The target was a phosphate acyltransferase from Clostridium, possibly a single domain of it.

Target sequence: MDLMKSLWEKAKSDKKKIVLAEGEEERNIEGCSKILKNELAHMILIGNKEKINETAKKLNVSIDRAEIIDPQTSEKVSTNTKEFYELRKHKGVTMEKAEQIVKDPIYFATMMVKMKDADGLVSG

Starting binder, a nanobody numbered sequentially along its chain: EVQLVESGGGLVQTGDSLRLSCAASGSDLDLYIFAWFRQAPGKQRELVARVTIFGITNYADFAKVRFTISRDTAKQTVYLQMSSLRPEDTAVYYCAVQLLKDEYWGQGTQVTVSS

Computed backbone of the complex, before any changes:
């Protein structure tokens, strides 16, 4: 079916960046592997890199092409903190509290989408 | 101190629609993530939908097509629009909010879908 092949190739040629906020979750790691195998999106897993890789090995799935970002130590923490603070300082949020908030995996992933470092978010 | 009050539940028939509401009081919840969860009898509580502080939404697979989460920041209210309801959607639906270690839950609203 030429139309179906064309739609499939278009999806592969315009891959979205999807961030998985709970990247240490087994279900999310399994889902990530499946999406990468089918070349459906660029995948970003939020969590501890060692724990994520250990879990992937335990599950016998590959996530080698996924980006792994630790929300506690990422270079993006500084930028995310600054932007969150600017957007929410009118609510009495301090820079220190903003940093605490953006290090939470769901908030970290939210900031990535807000900052256009990712196109979409999955949490859950 | 945050209090969440769910409403809009009830007994409906297969194929019906319902809109659940969650009214928040006691604090400004602008920074909070809002979520709907449900718990059917004898089953574990499961996520239905989540909306973050910038309106970014996330849905469980069973909810993606039939349910829509939204929030009204001015009213500090979150909604769950449920359509094409089925008997397996029968559950107590809970509203929840989260910021860091702060987590608040409503008491739930019963949704019962008869065949």
């Amino acid at each position: 079916m030429d139309l179906m092949k064309s739609l499939w190739e278009k999806a592969k040629s315009d891959k979205k960046k999807i961030v998985l906020a709970e990247g240490e979750e087994e279900r999310n790691i399994e889902g990530c592997s499946k999406i990468l195998k089918n070349e459906l999106a660029h995948m970003i897993l939020i969590g501890n890199k060692e724990k994520i890789n250990e879990t992937a090995k335990k599950l016998n799935v590959s996530i080698d092409r996924a980006e792994i970002i630790d929300p506690q130590t990422s270079e993006k923490v500084s930028t995310n903190t600054k932007e969150f603070y600017e957007l929410r300082k009118h609510k009495g949020v301090t820079m220190e509290k903003a940093e605490q908030i953006v290090k939470d995996p769901i908030y970290f992933a939210t900031m990535m989408v807000k900052m256009k470092d990712a196109d979409g978010l999955v949490s859950g | 101190e945050v209090q969440l009050v769910e409403s809009g539940g009830g007994l409906v028939q297969t194929g019906d629609s319902l809109r659940l509401s969650c009214a928040a009081s006691g604090s400004d919840l602008d920074l909070y993530i809002f979520a709907w969860f449900r718990q059917a009898p004898g089953k574990q509580r499961e996520l239905v939908a989540r909306v973050t502080i910038f309106g970014i939404t996330n849905y469980a697979d069973f909810a993606k097509v039939r349910f829509t989460i939204s929030r009204d920041t001015a009213k500090q209210t979150v909604y769950l629009q449920m359509s094409s309801l089925r008997p397996e959607d029968t559950a107590v639906y809970y509203c929840a909010v989260q910021l860091l270690k702060d987590e608040y839950w409503g008491q739930g609203t019963q949704v019962t879908v008869s065949s």

Structures and outcomes alike were computed, with nothing measured in the laboratory.

## Step 1: Positions 31 and 33

Leu31Trp with Ile33Phe had a strongly unfavorable predicted effect on binding. In the binder's CDR1, Leu31 had packed against target Phe84, Arg88 and Val93, and Ile33 against target Ile106 and Tyr107. Both had also hydrogen-bonded to Tyr107 through their backbones. The variant had no reliable pose, so crowding by the two rings remained conjecture.

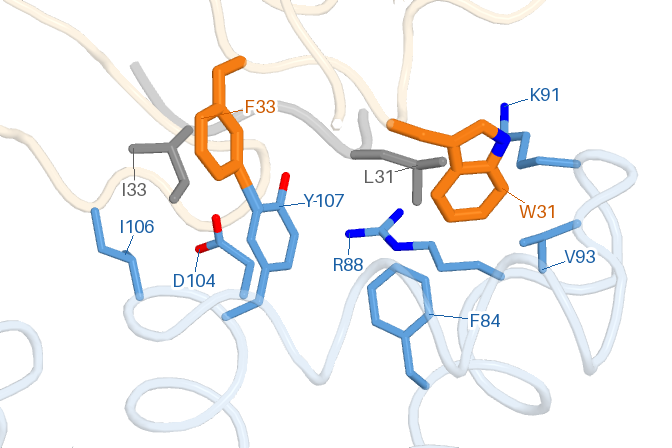
Leu31Trp and Ile33Phe near target Phe84, Arg88, Ile106 and Tyr107, with old side chains gray, new ones orange and target residues blue. Only one of the repeated predictions is pictured each time, with dashes for its possible hydrogen bonds; the text goes by what most predictions agree on, which may be fewer bonds.

## Step 2: Positions 33 and 54

The variant carrying Ile33Leu and Phe54Ile was predicted to bind much worse than the starting design. Phe54, in CDR2, had lain against target Leu87, Arg88, Thr110, Met111 and Lys114. Isoleucine may have been too small to cover that surface, but no trustworthy complex emerged, and the two mutations could not be separated.

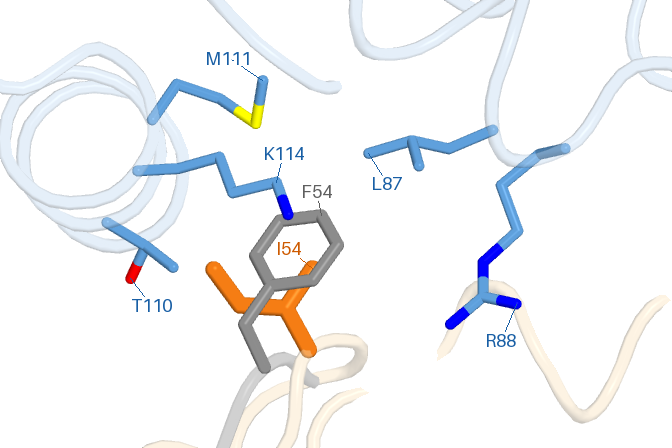
Phe54Ile near target Leu87, Thr110, Met111 and Lys114.

## Step 3: Positions 58 and 99

Judged against the running best, still the starting design, Asn58Leu with Leu99Asp sharply diminished predicted binding. Asn58 in CDR2 had hydrogen-bonded to the backbone of target Ser123, while Leu99 in CDR3 had rested on target Ile101 and Tyr107. Placing a carboxylate against those largely nonpolar side chains could have been costly, though the model settled on no pose that might show it.

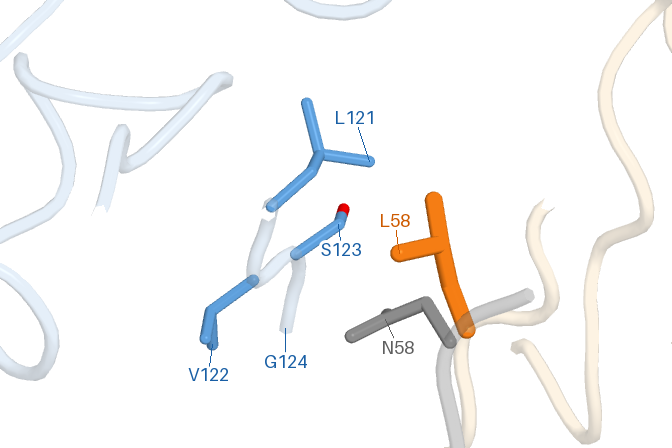
Asn58Leu beside target Leu121, Val122 and Ser123.

## Step 4: Positions 33 and 52

Ile33Thr with Thr52Leu was a probable improvement in the model, and the pair became the running best. Thr33 gave up the packing of isoleucine but kept the backbone hydrogen bond to target Tyr107 and added a second bond to it. In CDR2, Leu52 exchanged a contact with target Thr110 for contacts with target Ile106 and Leu121, natural partners for an aliphatic side chain. Either change could have supplied the gain.

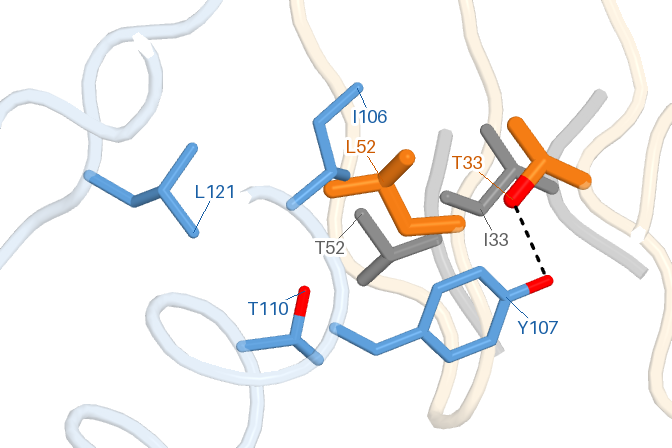
Ile33Thr and Thr52Leu with target Ile106, Tyr107, Thr110 and Leu121.

## Step 5: Positions 32 and 100

The combination of Tyr32Thr and Leu100Trp was classed as strongly reducing predicted affinity. Tyr32 in CDR1 had only grazed target Tyr107, whereas Leu100 in CDR3 had packed against target Gln100 and Ile101. The variant could not be placed with confidence, leaving it unclear whether the lost ring or the added one mattered.

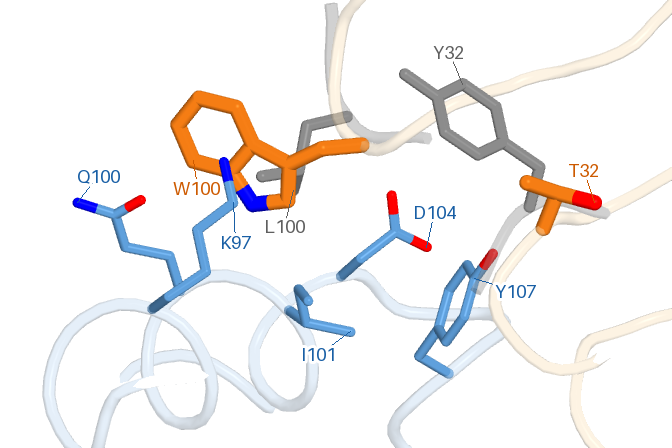
Leu100Trp and Tyr32Thr, laid onto the earlier design's pose, near target Gln100, Ile101 and Tyr107.

## Step 6: Positions 53 and 99

Ile53Leu with Leu99Phe appeared beneficial to predicted binding, and both were carried forward. Leu53 in CDR2 stayed against target Phe84 and Tyr107 but let go of Arg88. Phe99 retained target Ile101 and Tyr107 and also reached Lys97, suggesting that a broad ring suited this patch, although neither mutation was tested alone. The gain came even though the binder's Thr33 lost both hydrogen bonds to Tyr107.

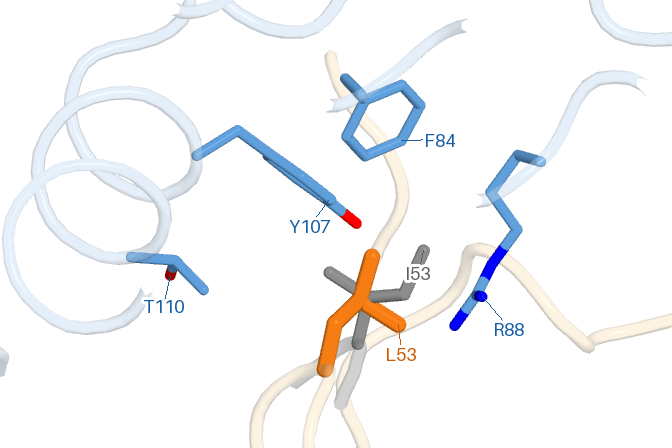
Ile53Leu near target Phe84, Arg88 and Tyr107.

## Step 7: Positions 58 and 100

The computed effect of Asn58Asp with Leu100Phe was unfavorable. Asp58 kept the bond to the backbone of target Ser123, added another to that serine and packed along target residues 121 to 123. Phe100 stayed on target Asp104 but traded Ile101 for Gln100. The cost of stripping water from a charge, or the loss of a nonpolar partner, may have outweighed the added contacts.

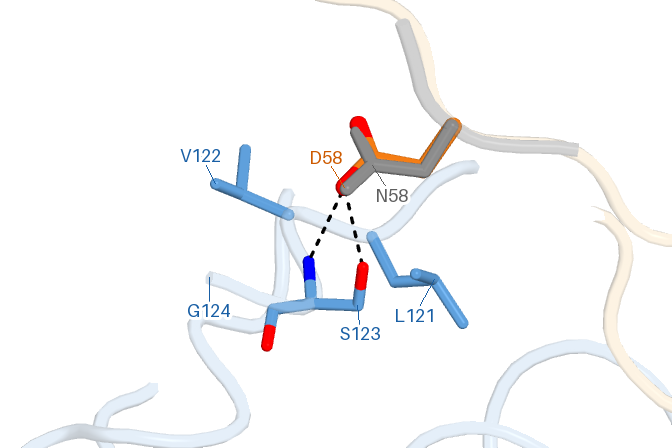
Asn58Asp beside target Leu121, Val122 and Ser123.

## Step 8: Positions 52 and 100

The variant with Leu52Ile and Leu100Tyr bound far worse in the prediction. The two leucines had touched target Leu121 and target Ile101 and Asp104, respectively. Isoleucine branches closer to the backbone and tyrosine is bulkier, so either might have disturbed the fit, but no dependable pose was found.

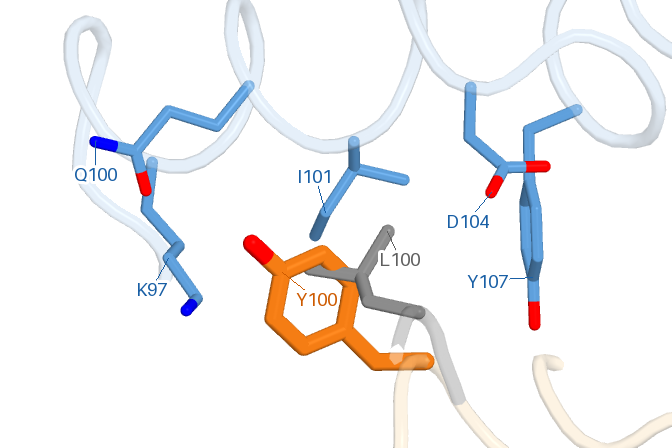
Leu100Tyr near target Gln100, Ile101 and Asp104.

## Step 9: Positions 56 and 100

Relative to the running best, Ile56Thr with Leu100Asn greatly weakened modelled binding. Ile56 in CDR2 had rested on target Val113, and Leu100 on target Ile101 and Asp104. Both mutations put polar groups where nonpolar contacts had been, a plausible penalty, though the complex was too uncertain to examine.

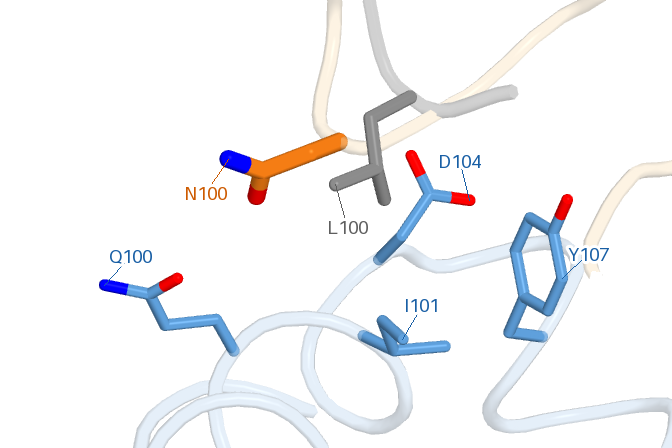
Leu100Asn near target Ile101 and Asp104.

## Step 10: Positions 56 and 99

Ile56Leu with Phe99Glu was a probable impairment by the computed measure. Leu56 kept target Val113 and added Thr110, but Glu99 held no stable contact where phenylalanine had covered target Lys97, Ile101 and Tyr107. Despite the nearby lysine, this patch seemed to prefer nonpolar surface to an acid. The binder's Asp30 also lost its salt bridge to target Arg88.

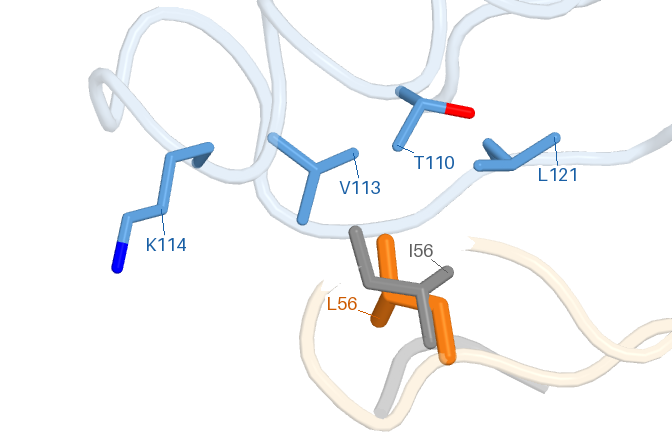
Ile56Leu near target Thr110 and Val113.

## Step 11: Position 56

Ile56Tyr was classed as neutral for predicted affinity and was not retained. Tyrosine kept target Val113, added Thr110 and hydrogen-bonded to the backbone of Lys114, while the binder's Phe54 lost contact with target Phe84. The site evidently had room for a ring, but the new contacts brought no net benefit.

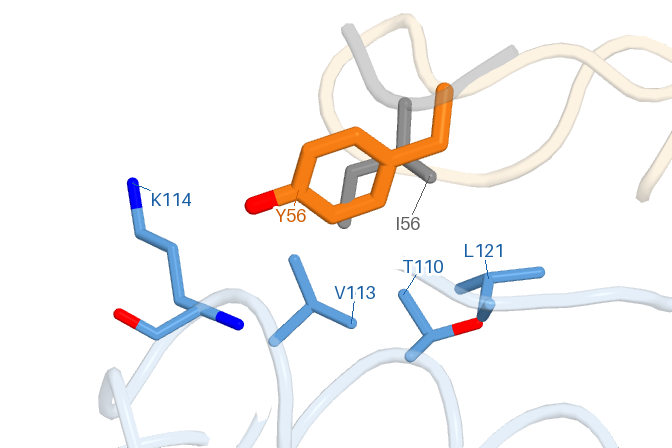
Ile56Tyr near target Thr110, Val113 and Lys114.

## Step 12: Positions 30 and 52

Asp30Glu with Leu52Ile appeared highly detrimental to modelled binding. The longer Glu30 in CDR1 kept the salt bridge to target Arg88 and added one to Lys91, and Ile52 touched target Thr110 as well as Leu121. These local gains did not explain the outcome. Losses in CDR3 may have counted for more: the binder's Gln98 lost its backbone bond to target Tyr107, and Leu100 left target Ile101.

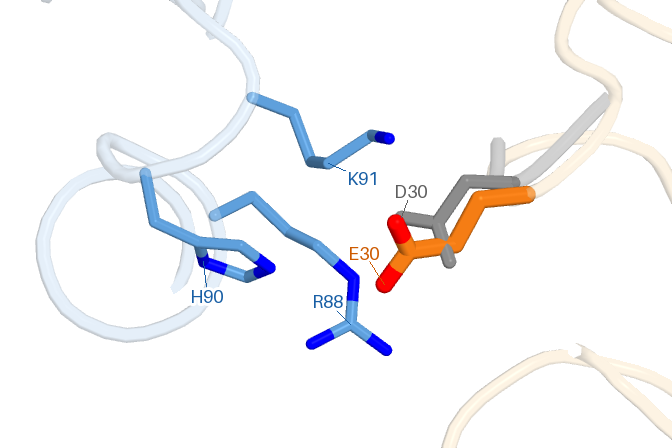
Asp30Glu near target Arg88 and Lys91.

## Step 13: Position 31

Leu31Val had a markedly unfavorable predicted effect. The shorter valine kept the backbone hydrogen bond to target Tyr107 but no longer reached target Phe84, Arg88 or Val93. The binder's Leu100 also shifted from target Ile101 to Gln100, so the disturbance seemed to extend beyond CDR1.

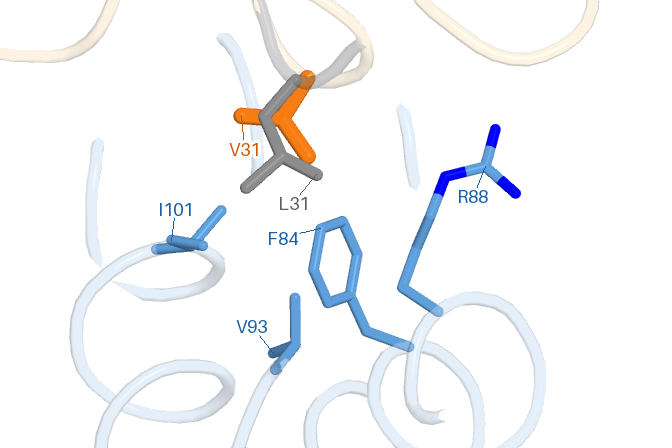
Leu31Val near target Phe84, Arg88 and Val93.

## Step 14: Position 31

The Leu31Pro variant was predicted to bind about as well as the running best, which stayed in place. Proline lost the same three packing contacts as valine and kept the same bond to target Tyr107, so lost packing alone could not explain the valine result. Proline may have supported a suitable loop shape, and the binder's Leu100 stayed on target Ile101.

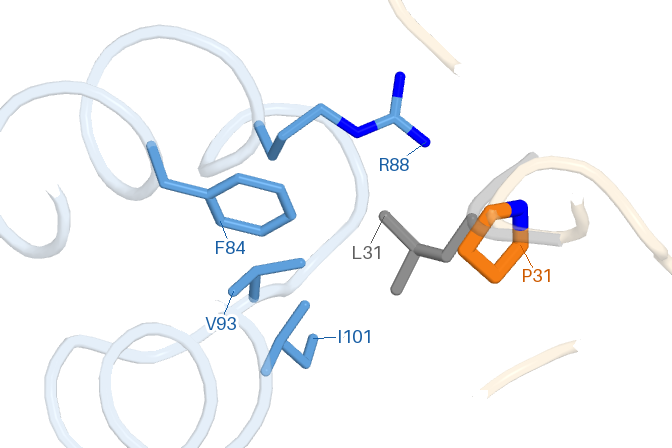
Leu31Pro near target Phe84, Arg88 and Val93.

## Step 15: Position 33

Judged against the running best, Thr33Tyr left predicted binding essentially unchanged and was set aside. Threonine had by then scarcely met target Tyr107, whereas tyrosine packed against both it and Ile106. The binder's Arg50 also gained a salt bridge to target Glu22. Bulk was thus tolerated here, which weakened the case for crowding at position 33 in step 1.

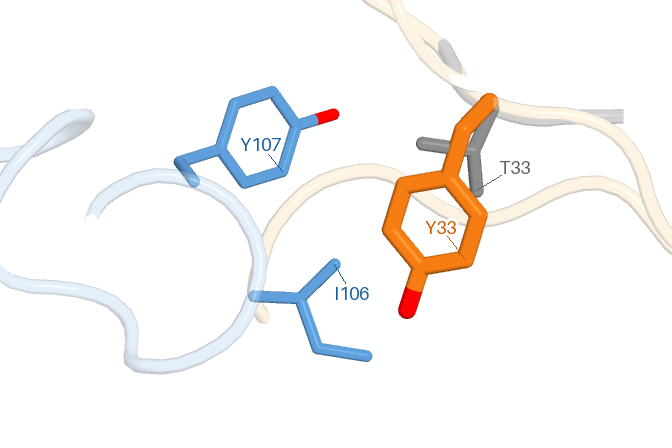
Thr33Tyr near target Ile106 and Tyr107.

## Step 16: Position 58

Asn58Val was a probable improvement in computed binding and joined the running best. Valine gave up the hydrogen bond to the backbone of target Ser123 and instead packed against that residue and Leu121. The binder's Arg50 gained a bond to the backbone of target Gly124. A compact nonpolar group apparently suited this spot better than an amide, and the earlier leucine may have been too long or been undone by its partner mutation.

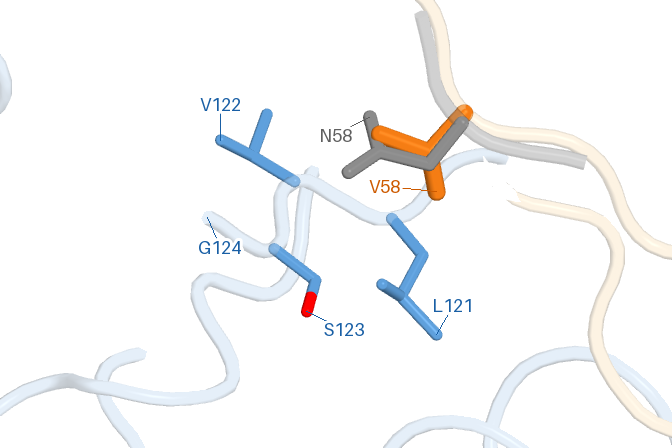
Asn58Val beside target Leu121, Ser123 and Gly124.

## Step 17: Positions 50 and 99

Arg50Asn with Phe99Ile was classed as severely reducing predicted affinity. In CDR2, Asn50 bonded to target Ser123 in place of arginine's bond to Gly124. Ile99 made no lasting contact where phenylalanine had met target Ile101 and Tyr107, and the binder's Leu31 lost its backbone bond to Tyr107. Nonpolar character alone seemed insufficient at position 99, though the pairing left the cause open.

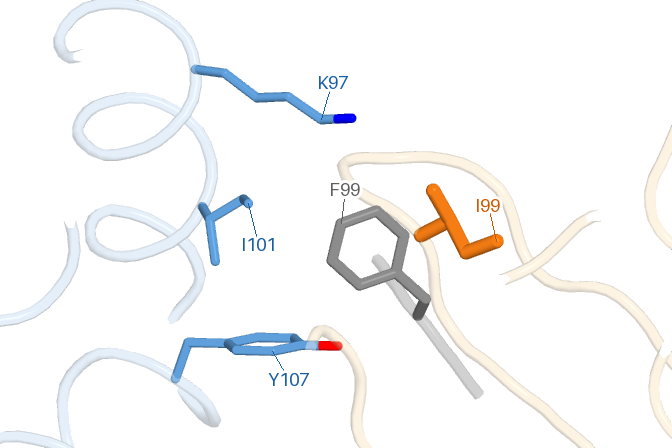
Phe99Ile near target Lys97, Ile101 and Tyr107.

## The final design

The best design, from step 16, carried Ile33Thr, Thr52Leu, Ile53Leu, Asn58Val and Leu99Phe. It was predicted to bind far better than the starting nanobody, with a confidently modelled interface.

Final sequence: EVQLVESGGGLVQTGDSLRLSCAASGSDLDLYTFAWFRQAPGKQRELVARVLLFGITVYADFAKVRFTISRDTAKQTVYLQMSSLRPEDTAVYYCAVQFLKDEYWGQGTQVTVSS

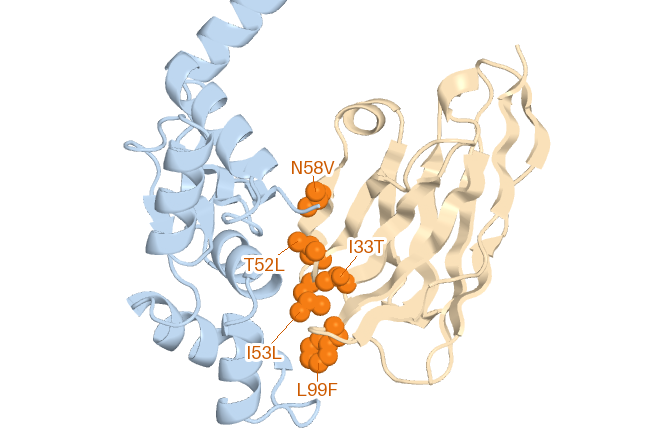
The whole final complex, with the target pale blue, the binder pale orange and side chains that differ from the start as orange spheres.

The predictions favored a largely nonpolar interface around target Tyr107, which met the binder's Leu53, Phe99 and Leu100 and hydrogen-bonded to the backbones of Leu31 and Gln98. In CDR2 they favored Phe54 across the target's helical surface, with Leu52 and Val58 against target Leu121. Only the valine was shown to help on its own. At the edges, the binder's Asp28 and Asp30 paired with target Lys91 and Arg88, and Arg50 bonded to target Gly124.

Binder positions 33 and 56 tolerated tyrosine, and position 31 tolerated proline, but the predictions argued clearly against valine at 31. Less certainly, because these came in pairs, they disfavored isoleucine at 52 or 54, an acid or isoleucine at 99, and every replacement tried for Leu100. Extra hydrogen bonds and salt bridges were no guarantee of a gain: the predictions favored nonpolar side chains whose shape fitted their own patch of the target.